The target was an Lrp/AsnC family transcriptional regulator from Kordiimonas, or possibly one domain of it. Its site comprised a helix, the loop and strand that follow it, and a neighbouring loop.

Target sequence: MSSGDSIDNKILALLRENARMPLTEISKRINRSRTAVQARIHKLETTGVIKGYTILQTPYESDQITAIITVYLHERLSPEGVVDELKQLPEIRTCYQVSGDADLVIEIAQVAHDRIQEICKMLWDHENVRLTETVFIMNSLINN

Starting nanobody sequence: EVQLVESGGGLVQAGGSLRLSCVASGITIGNHMMAWYRQPPGNERDWVATIFDGKAKYADSVKGRFTVSRDNAKNTLYLQMNSLEPEDTATYYCWDVAYKIWGQGTLVTVSS

Structure prediction before any mutation:
Amino acid sequence: MSSGDSIDNKILALLRENARMPLTEISKRINRSRTAVQARIHKLETTGVIKGYTILQTPYESDQITAIITVYLHERLSPEGVVDELKQLPEIRTCYQVSGDADLVIEIAQVAHDRIQEICKMLWDHENVRLTETVFIMNSLINN
Amino acid sequence: EVQLVESGGGLVQAGGSLRLSCVASGITIGNHMMAWYRQPPGNERDWVATIFDGKAKYADSVKGRFTVSRDNAKNTLYLQMNSLEPEDTATYYCWDVAYKIWGQGTLVTVSS
């Protein structure tokens, strides 16, 4: 956290609240010209402090589910081939390399049940995968 | 009641062979991911093999010597163990991954 860049931090806080906040409103709140705000936002984008923007949306289908797949590897220190295949799948929310008996923990969101089975078979087909376990999320009790 | 029951264990000399069976009742195992584990005396359970979708995968220590197969008509999983070594001495368990059900185990003792 940079204390020497307090104007940029104020801009970031406003954009986190509302990424569609007009430049005129941002300018008013931080008491800077629209041109200065625009230049600062552009710099934050080009330097990679702002990596991009996204939306939150509701699922289209009530039968879509979230699943967690636990993956056990033959060569646990070499997950790259499996991870590279997972990167090609838009349904993968996260993939963690974890300690303990399991090797990877994968969160899959907003997909049909049949698609979960396809992903499990794709994982199983990789020679470095020795076992997978799938659990379906019934409820999300805490969302921070 | 849902059960997995292993059988076929026993005493065998090094270099010998055994075939273990795991018979399921109360469920149909035909398309399940199924696994064999073994627990050497005084040690933790070790993964031996997994079978799913017509393919089996093996721990390095047993590859080439052990073969997993299933017979859906008999609702049975098999482990063919060849070229047995004293290090293969263990209680062998079958495991249904989806239902998280263990069998009771069958003891294999390999004498030198």
């Amino acid at each position: 956290m940079s204390s020497g860049d307090s104007i940029d931090n104020k801009i970031l806080a406003l954009l986190r609240e509302n990424a569609r906040m007009p430049l005129t409103e941002i300018s008013k709140r931080i008491n800077r010209s629209r041109t200065a705000v625009q230049a600062r936002i552009h710099k934050l984008e080009t330097t990679g402090v702002i990596k991009g923007y996204t939306i939150l949306q509701t699922p289209y289908e009530s039968d879509q589910i979230t699943a967690i797949i636990t993956v056990y590897l033959h060569e646990r220190l070499s997950p790259e081939g499996v991870v590279d295949e997972l990167k090609q799948l838009p349904e993968i929310r996260t993939c963690y390399q974890v300690s303990g008996d399991a090797d990877l923990v994968i969160e899959i969101a907003q997909v049909a049940h049949d698609r979960i089975q396809e992903i499990c078979k794709m994982l199983w087909d990789h020679e470095n995968v020795r076992l997978t376990e799938t659990v379906f999320i019934m409820n999300s009790l805490i969302n921070n | 009641e849902v059960q997995l029951v292993e059988s076929g264990g026993g005493l065998v000399q090094a270099g010998g062979s055994l075939r273990l069976s795991c018979v399921a009742s109360g469920i149909t195992i035909g398309n399940h991911m199924m696994a064999w584990y073994r627990q050497p005396p005084g040690n933790e359970r070790d993964w031996v093999a997994t079978i799913f979708d017509g393919k089996a995968k093996y721990a390095d220590s047993v590859k080439g010597r052990f073969t997993v197969s299933r017979d859906n008509a008999k609702n049975t999983l098999y482990l063919q163990m060849n070229s047995l070594e004293p290090e293969d001495t263990a209680t062998y368990y079958c495991w249904d991954v989806a239902y998280k059900i263990w069998g009771q185990g069958t003891l294999v003792t390999v004498s030198s």

All structures and binding effects described here were predicted by computation, and none was measured in a laboratory. Numbering runs sequentially along each chain, without an antibody scheme. His74 and residues numbered above 112 belong to the target, and all others named belong to the binder.

At the start, the binder's Met33 and Thr50 rested against the target's Trp124 and Leu131, while Trp47 covered His74 and Arg130. In CDR2, Phe52 lay against Lys121 and Trp124, and Lys57 hydrogen-bonded to the backbone of Trp124, His126 and Val129. Val97 in CDR3 met the target strand.

The first round changed Ala35 to Tyr and Asp53 to Ser, and the variant ranked far below the starting design. Ala35 had only grazed the target's Leu131, and Asp53 had formed a salt bridge with Lys121. No reliable pose emerged. Crowding by the tyrosine and loss of the charge pair were both plausible causes.

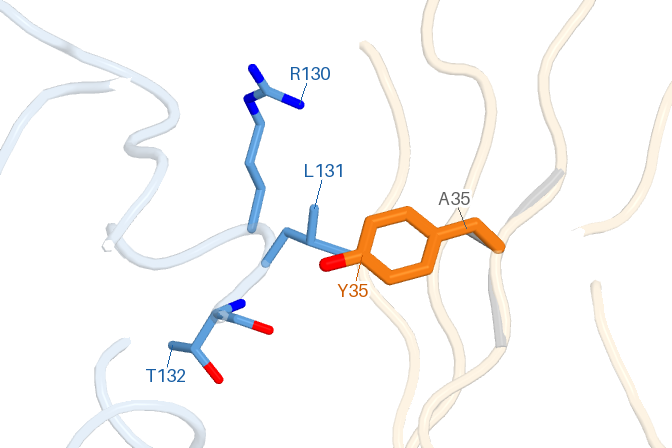
Ala35 to Tyr, overlaid on the earlier pose near Arg130, Leu131 and Thr132, with the old side chain gray, the new one orange and target residues blue. Each close-up shows one of several predicted models, with close polar atoms joined by dashes; only those that persist from model to model count as bonds in the text.

Asn31 to Asp, Phe52 to Arg and Val97 to Gln were together expected to hurt greatly. Asn31 had held no steady contact, but Phe52 had covered the target's Lys121 and Trp124, and Val97 had leaned on Leu131 and Glu133. Making both of these nonpolar side chains polar may explain why the binder could not be placed with confidence.

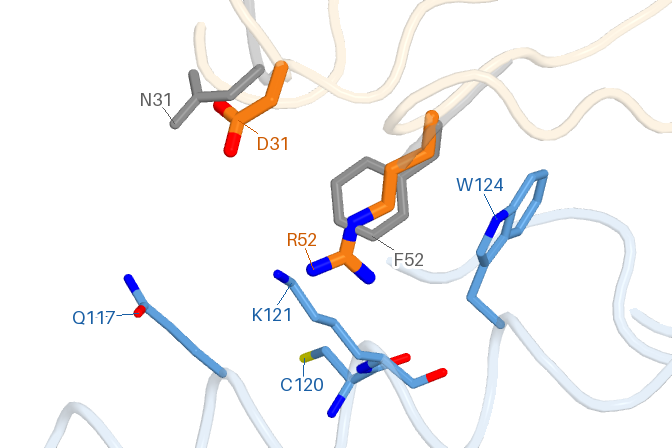
Phe52 to Arg and Asn31 to Asp, overlaid on the earlier pose near target Gln117, Cys120, Lys121 and Trp124.

With Ala35 to Met, Ile51 to Met and Lys55 to Arg, the design ranked far lower. The first two positions had scarcely reached the target, and arginine preserved the charge that had paired Lys55 with Asp125. Extra bulk at position 35 was again a suspect, although the pose was too uncertain to show it.

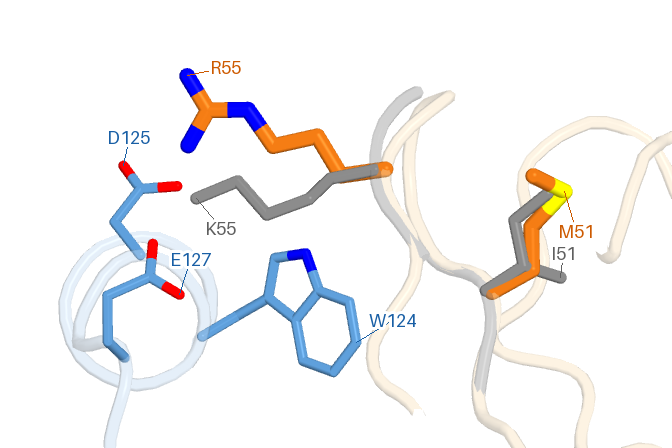
Lys55 to Arg and Ile51 to Met, overlaid on the earlier pose near target Trp124, Asp125 and Glu127.

The CDR3 pair Trp95 to His and Val97 to Ala ranked higher and became the running best. Trp95 had made no steady contact, whereas His95 hydrogen-bonded to the target's Glu133, whose carboxylate is a natural partner for an imidazole donor. Ala97 kept the contact with Leu131 but left Glu133, against which the binder's Lys100 now settled. Smaller side chains may have let the loop fit the strand better, though neither mutation was tested alone.

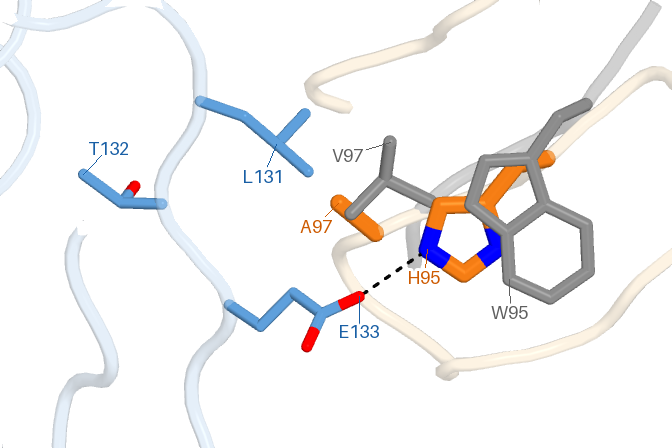
Val97 to Ala and Trp95 to His beside target Leu131, Thr132 and Glu133.

On this background, Phe52 to Tyr, Lys57 to Tyr and Tyr58 to Phe ranked far lower. The model found no dependable pose. The mutations at 52 and 58 merely added or removed a hydroxyl, so suspicion fell on position 57, where a rigid ring could hardly copy the lysine's bonds to the target backbone.

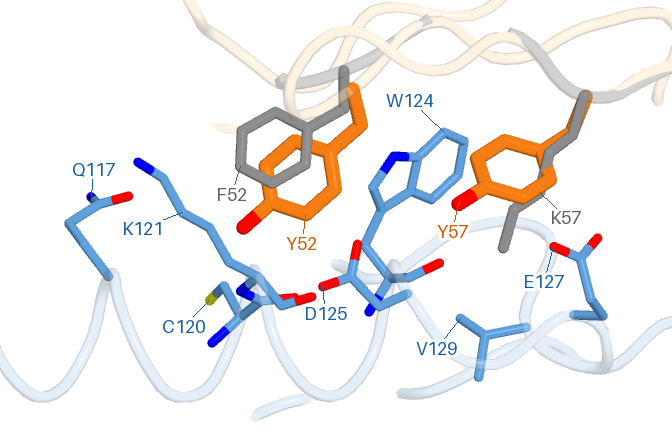
Lys57 to Tyr and Phe52 to Tyr, overlaid on the earlier pose near target Lys121, Trp124, Glu127 and Val129.

Phe52 to Tyr and Tyr58 to Phe, now with Lys100 to Gln, left the ranking essentially unchanged and were not kept. Tyr52 retained its packing and backbone hydrogen bond with Trp124 but lost Lys121, and position 58 still only brushed His74. Gln100 stayed against Glu133 and added a bond to the backbone of Thr134. Tolerance of the two aromatic swaps here pointed further to Tyr57 as the previous round's problem.

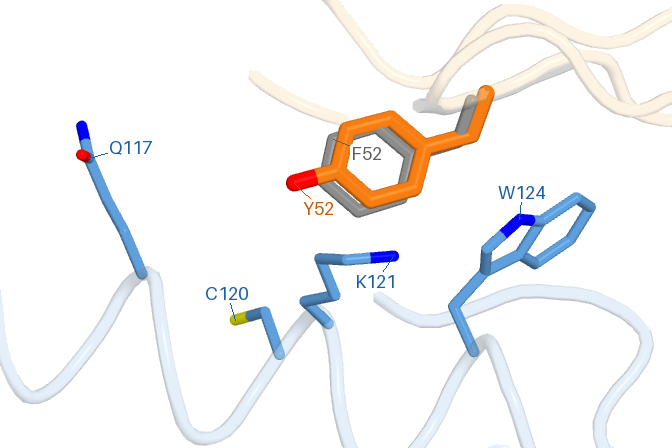
Phe52 to Tyr beside target Gln117, Cys120, Lys121 and Trp124.

Changing Phe52 to Gly and Lys100 to Thr was expected to hurt. Without its ring, position 52 hardly reached Trp124, and the short threonine almost lost Glu133. The binder's Asp53 gained a backbone hydrogen bond to Trp124 and escaped the like charge of Asp125, but this apparently did not repay the lost packing.

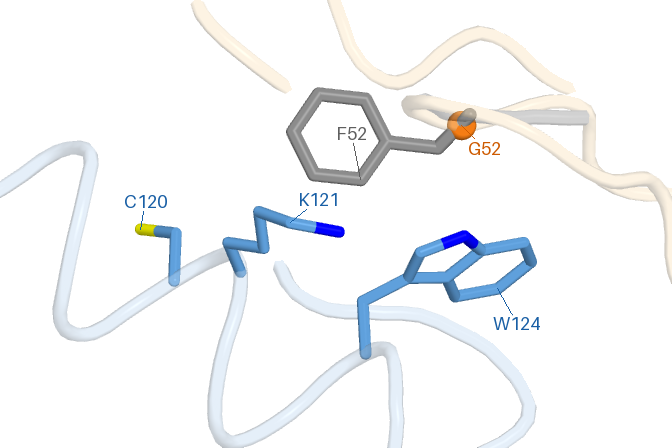
Phe52 to Gly beside target Cys120, Lys121 and Trp124.

Phe52 to Arg with Lys57 to Phe ranked far below the running best. The binder adopted a different pose, in which Arg52 formed salt bridges with the target's Glu118 and Asp125 and touched Met122, while Phe57 lay against Glu118. Both positions had let go of Trp124, and the new charge pairs seemed a poor substitute.

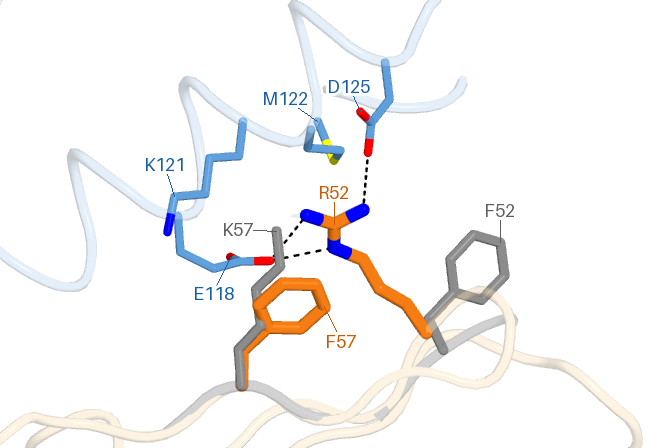
Phe52 to Arg and Lys57 to Phe, with the old binder overlaid on the new pose, near target Glu118, Lys121, Met122 and Asp125.

A round combining Lys55 to Asp, Lys57 to Arg and Ala98 to Ser ranked higher, and all three mutations were carried forward. Arg57 kept the bonds to the backbone of Trp124, His126 and Val129 and also lay against Glu127. Its broad guanidinium group, rich in hydrogen-bond donors, probably suited this loop. Asp55 gave up the salt bridge with Asp125 but stayed against Trp124, and Ser98 only skimmed Thr134 and Phe136. Elsewhere, the backbone of Asn31 bonded to Gln117, and Phe52 extended its packing to Gln117 and Cys120. The gain could not be assigned to any one mutation.

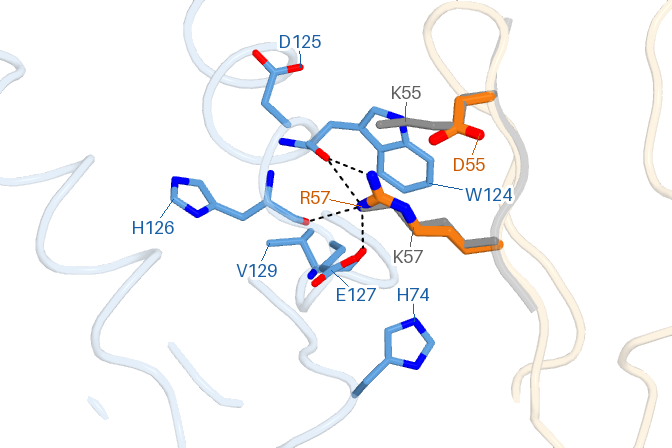
Lys57 to Arg and Lys55 to Asp beside target Trp124, Asp125, His126, Glu127 and Val129.

Asp53 to Ser, Arg57 to Tyr and Ala97 to Met ranked far below this new running best. No convincing pose remained. Tyrosine again displaced the donor that held the target loop. Methionine may also have crowded the strand, where Ala97 had by now been touching Leu131 and Glu133 and sharing a backbone-to-backbone hydrogen bond with Thr134.

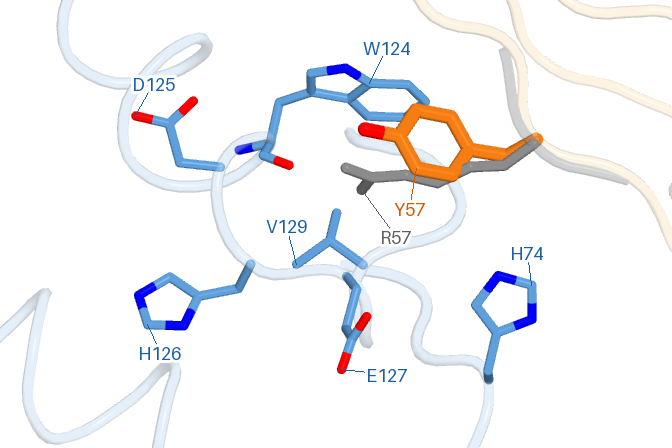
Arg57 to Tyr, overlaid on the earlier pose near target Trp124, His126, Glu127 and Val129.

Next came Asp53 to Tyr and Ala56 to Leu, which were expected to hurt severely. Asp53 had rested on the target's Lys121, close to the like charge of Asp125, and Ala56 had just grazed Trp124. Any relief from repulsion was perhaps outweighed by the added bulk, but the variant gave no trustworthy pose to examine.

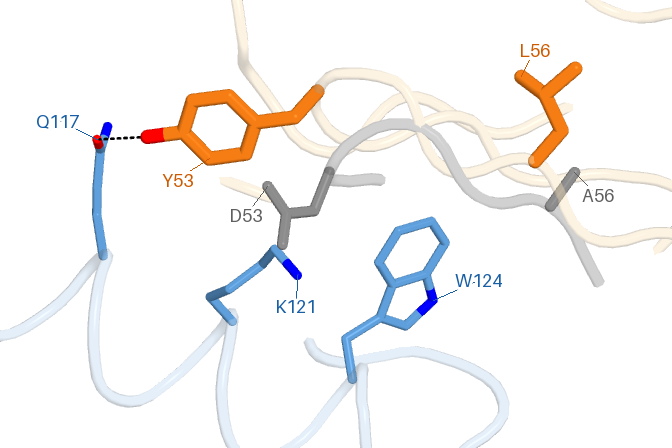
Asp53 to Tyr and Ala56 to Leu beside target Gln117, Lys121 and Trp124.

The variant bearing Asp53 to Trp and His95 to Arg ranked far lower. Its placement was unresolved. Arginine could in principle have paired with Glu133, the partner of His95, so either its length fitted poorly or the large indole near Lys121 may have disrupted the interface regardless.

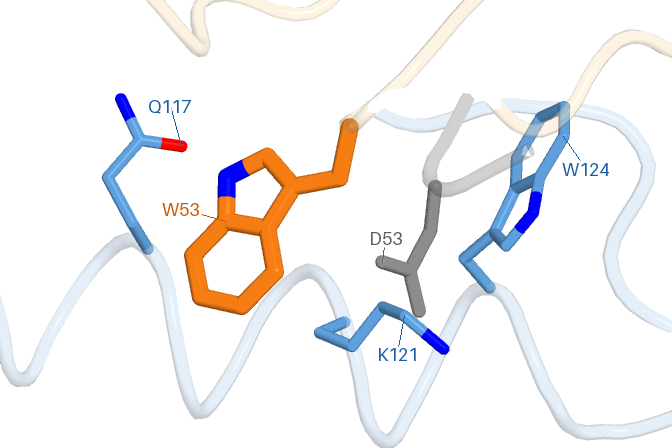
Asp53 to Trp beside target Gln117, Lys121 and Trp124.

Two reversions, Asp55 to Lys and Arg57 to Lys, joined Tyr99 to Trp in a design that ranked lower. Lys57 kept the backbone bonds but lost Glu127, Lys55 made only glancing contacts, and Trp99 failed to keep the tyrosine's packing against the target's Phe136. Asp53 regained its salt bridge with Lys121, which seemingly mattered less than these losses.

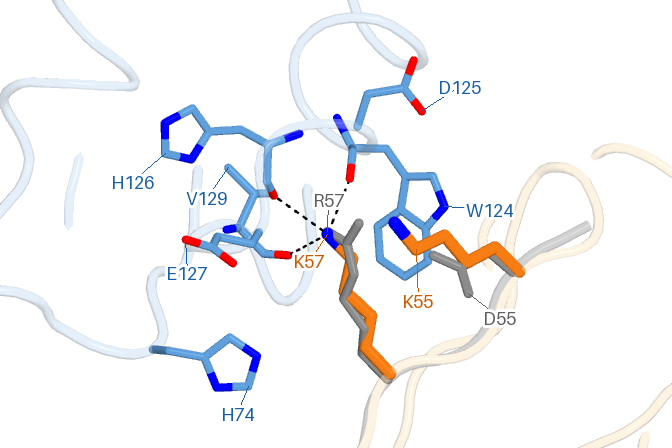
Arg57 to Lys and Asp55 to Lys beside target Trp124, Asp125, His126, Glu127 and Val129.

Phe52 to Ile, Asp55 to Met and Ala97 to Lys were expected to hurt greatly. The binder had no well-defined position afterwards. A branched isoleucine probably could not cover the helix from Gln117 to Trp124 as the flat ring had, and lysine may have been too long for the close approach at position 97. The effect of methionine beside Trp124 could not be separated from these.

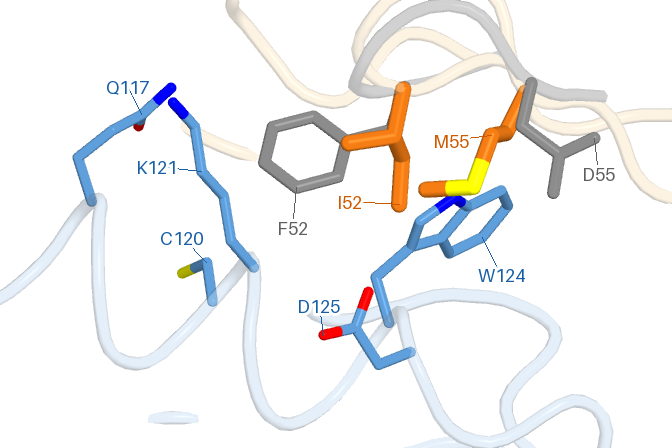
Phe52 to Ile and Asp55 to Met, overlaid on the earlier pose near target Gln117, Cys120, Lys121, Trp124 and Asp125.

Pairing Arg57 to Asn with Ser98 to Tyr sent the design far down the ranking. Asparagine can donate hydrogen bonds but was probably too short to reach the backbone that arginine had held. Tyrosine also added bulk near Thr134 and Phe136. Without a reliable pose, either explanation stayed open.

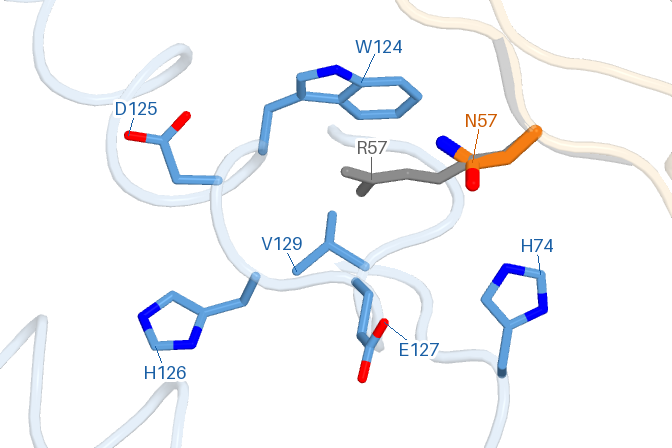
Arg57 to Asn, overlaid on the earlier pose near target Trp124, His126, Glu127 and Val129.

With Phe52 to Tyr, Arg57 to Lys and Ala97 to Asp, the design ranked far lower. It could not be placed securely, although Tyr52 and Lys57 had been compatible with the pose before. Asp97 was therefore the likeliest cause, as it would bring a negative charge against nonpolar Leu131 and acidic Glu133.

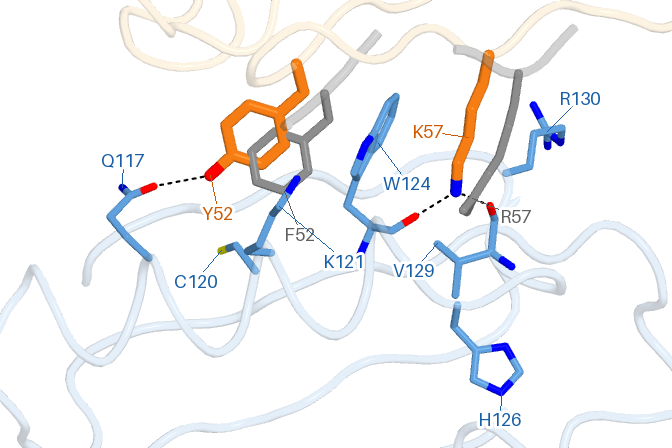
Arg57 to Lys and Phe52 to Tyr beside target Lys121, Trp124, His126 and Val129.

Asp53 to Gly, Arg57 to Lys and His95 to Trp were expected to hurt considerably. Gly53 lost the target's Lys121, and Lys57 lost Glu127. The binder's Asn31 and Phe52 both parted from Gln117, and its Tyr37 from Leu131. Yet Trp95 bonded to and rested on Glu133, which also gained a salt bridge from Lys100, so the contacts only partly explained so large a fall.

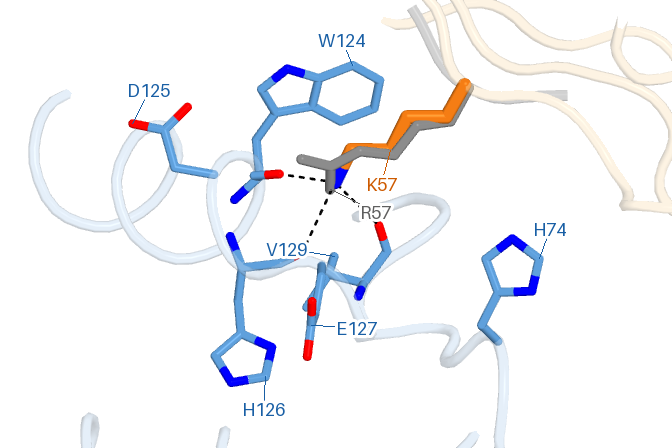
Arg57 to Lys beside target His74, Trp124, His126, Glu127 and Val129.

Arg57 to Ala together with Tyr99 to His ranked far below the running best. No credible pose was found. A methyl side chain cannot hydrogen-bond to the target loop, which was probably the main loss, and histidine may also have covered Phe136 less well than tyrosine.

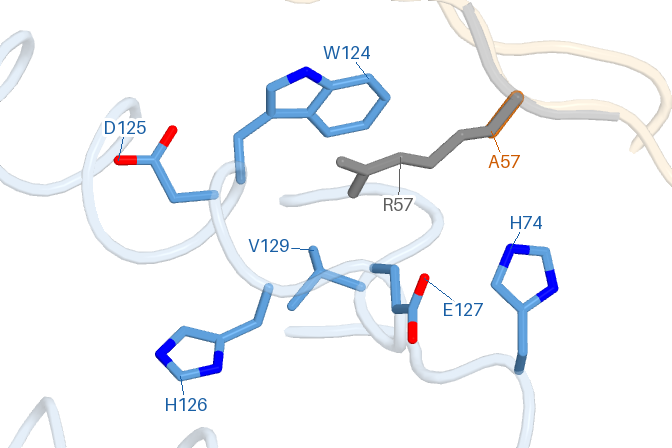
Arg57 to Ala, overlaid on the earlier pose near target Trp124, His126, Glu127 and Val129.

The best design overall came from the ninth round and carried Lys55 to Asp, Lys57 to Arg, Trp95 to His, Val97 to Ala and Ala98 to Ser. It ranked far higher than the start, and its interface was predicted with moderate confidence.

Final sequence: EVQLVESGGGLVQAGGSLRLSCVASGITIGNHMMAWYRQPPGNERDWVATIFDGDARYADSVKGRFTVSRDNAKNTLYLQMNSLEPEDTATYYCHDASYKIWGQGTLVTVSS

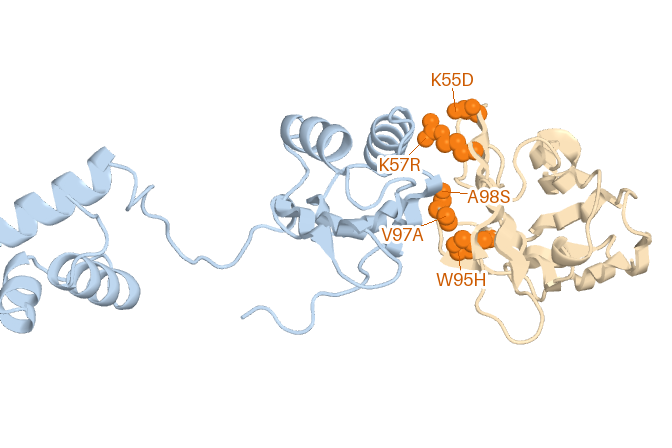
The whole final complex, with the target pale blue, the binder pale orange and side chains that differ from the start as orange spheres.

The predictions favored a binder that enclosed the target's Trp124 and held the backbone just beyond it. This called for an aromatic ring at position 52, phenylalanine or tyrosine, and a long, positively charged donor at 57, with arginine in the best design. Along the strand, they favored a compact donor such as His95 for Glu133, a small nonpolar residue at 97, and Tyr99 against Phe136. Met33, Tyr37, Trp47 and Thr50 supplied further packing but were never varied.

Because mutations always came in groups, the things to avoid remained inferences: aromatic or short residues at 57, loss of the ring at 52, bulk at 35, and long or charged side chains at 97. Every variant that replaced Asp53 also ranked far lower, despite its acidic neighbour on the target. Overall, the predictions favored close packing and hydrogen bonds to the target backbone over additional salt bridges.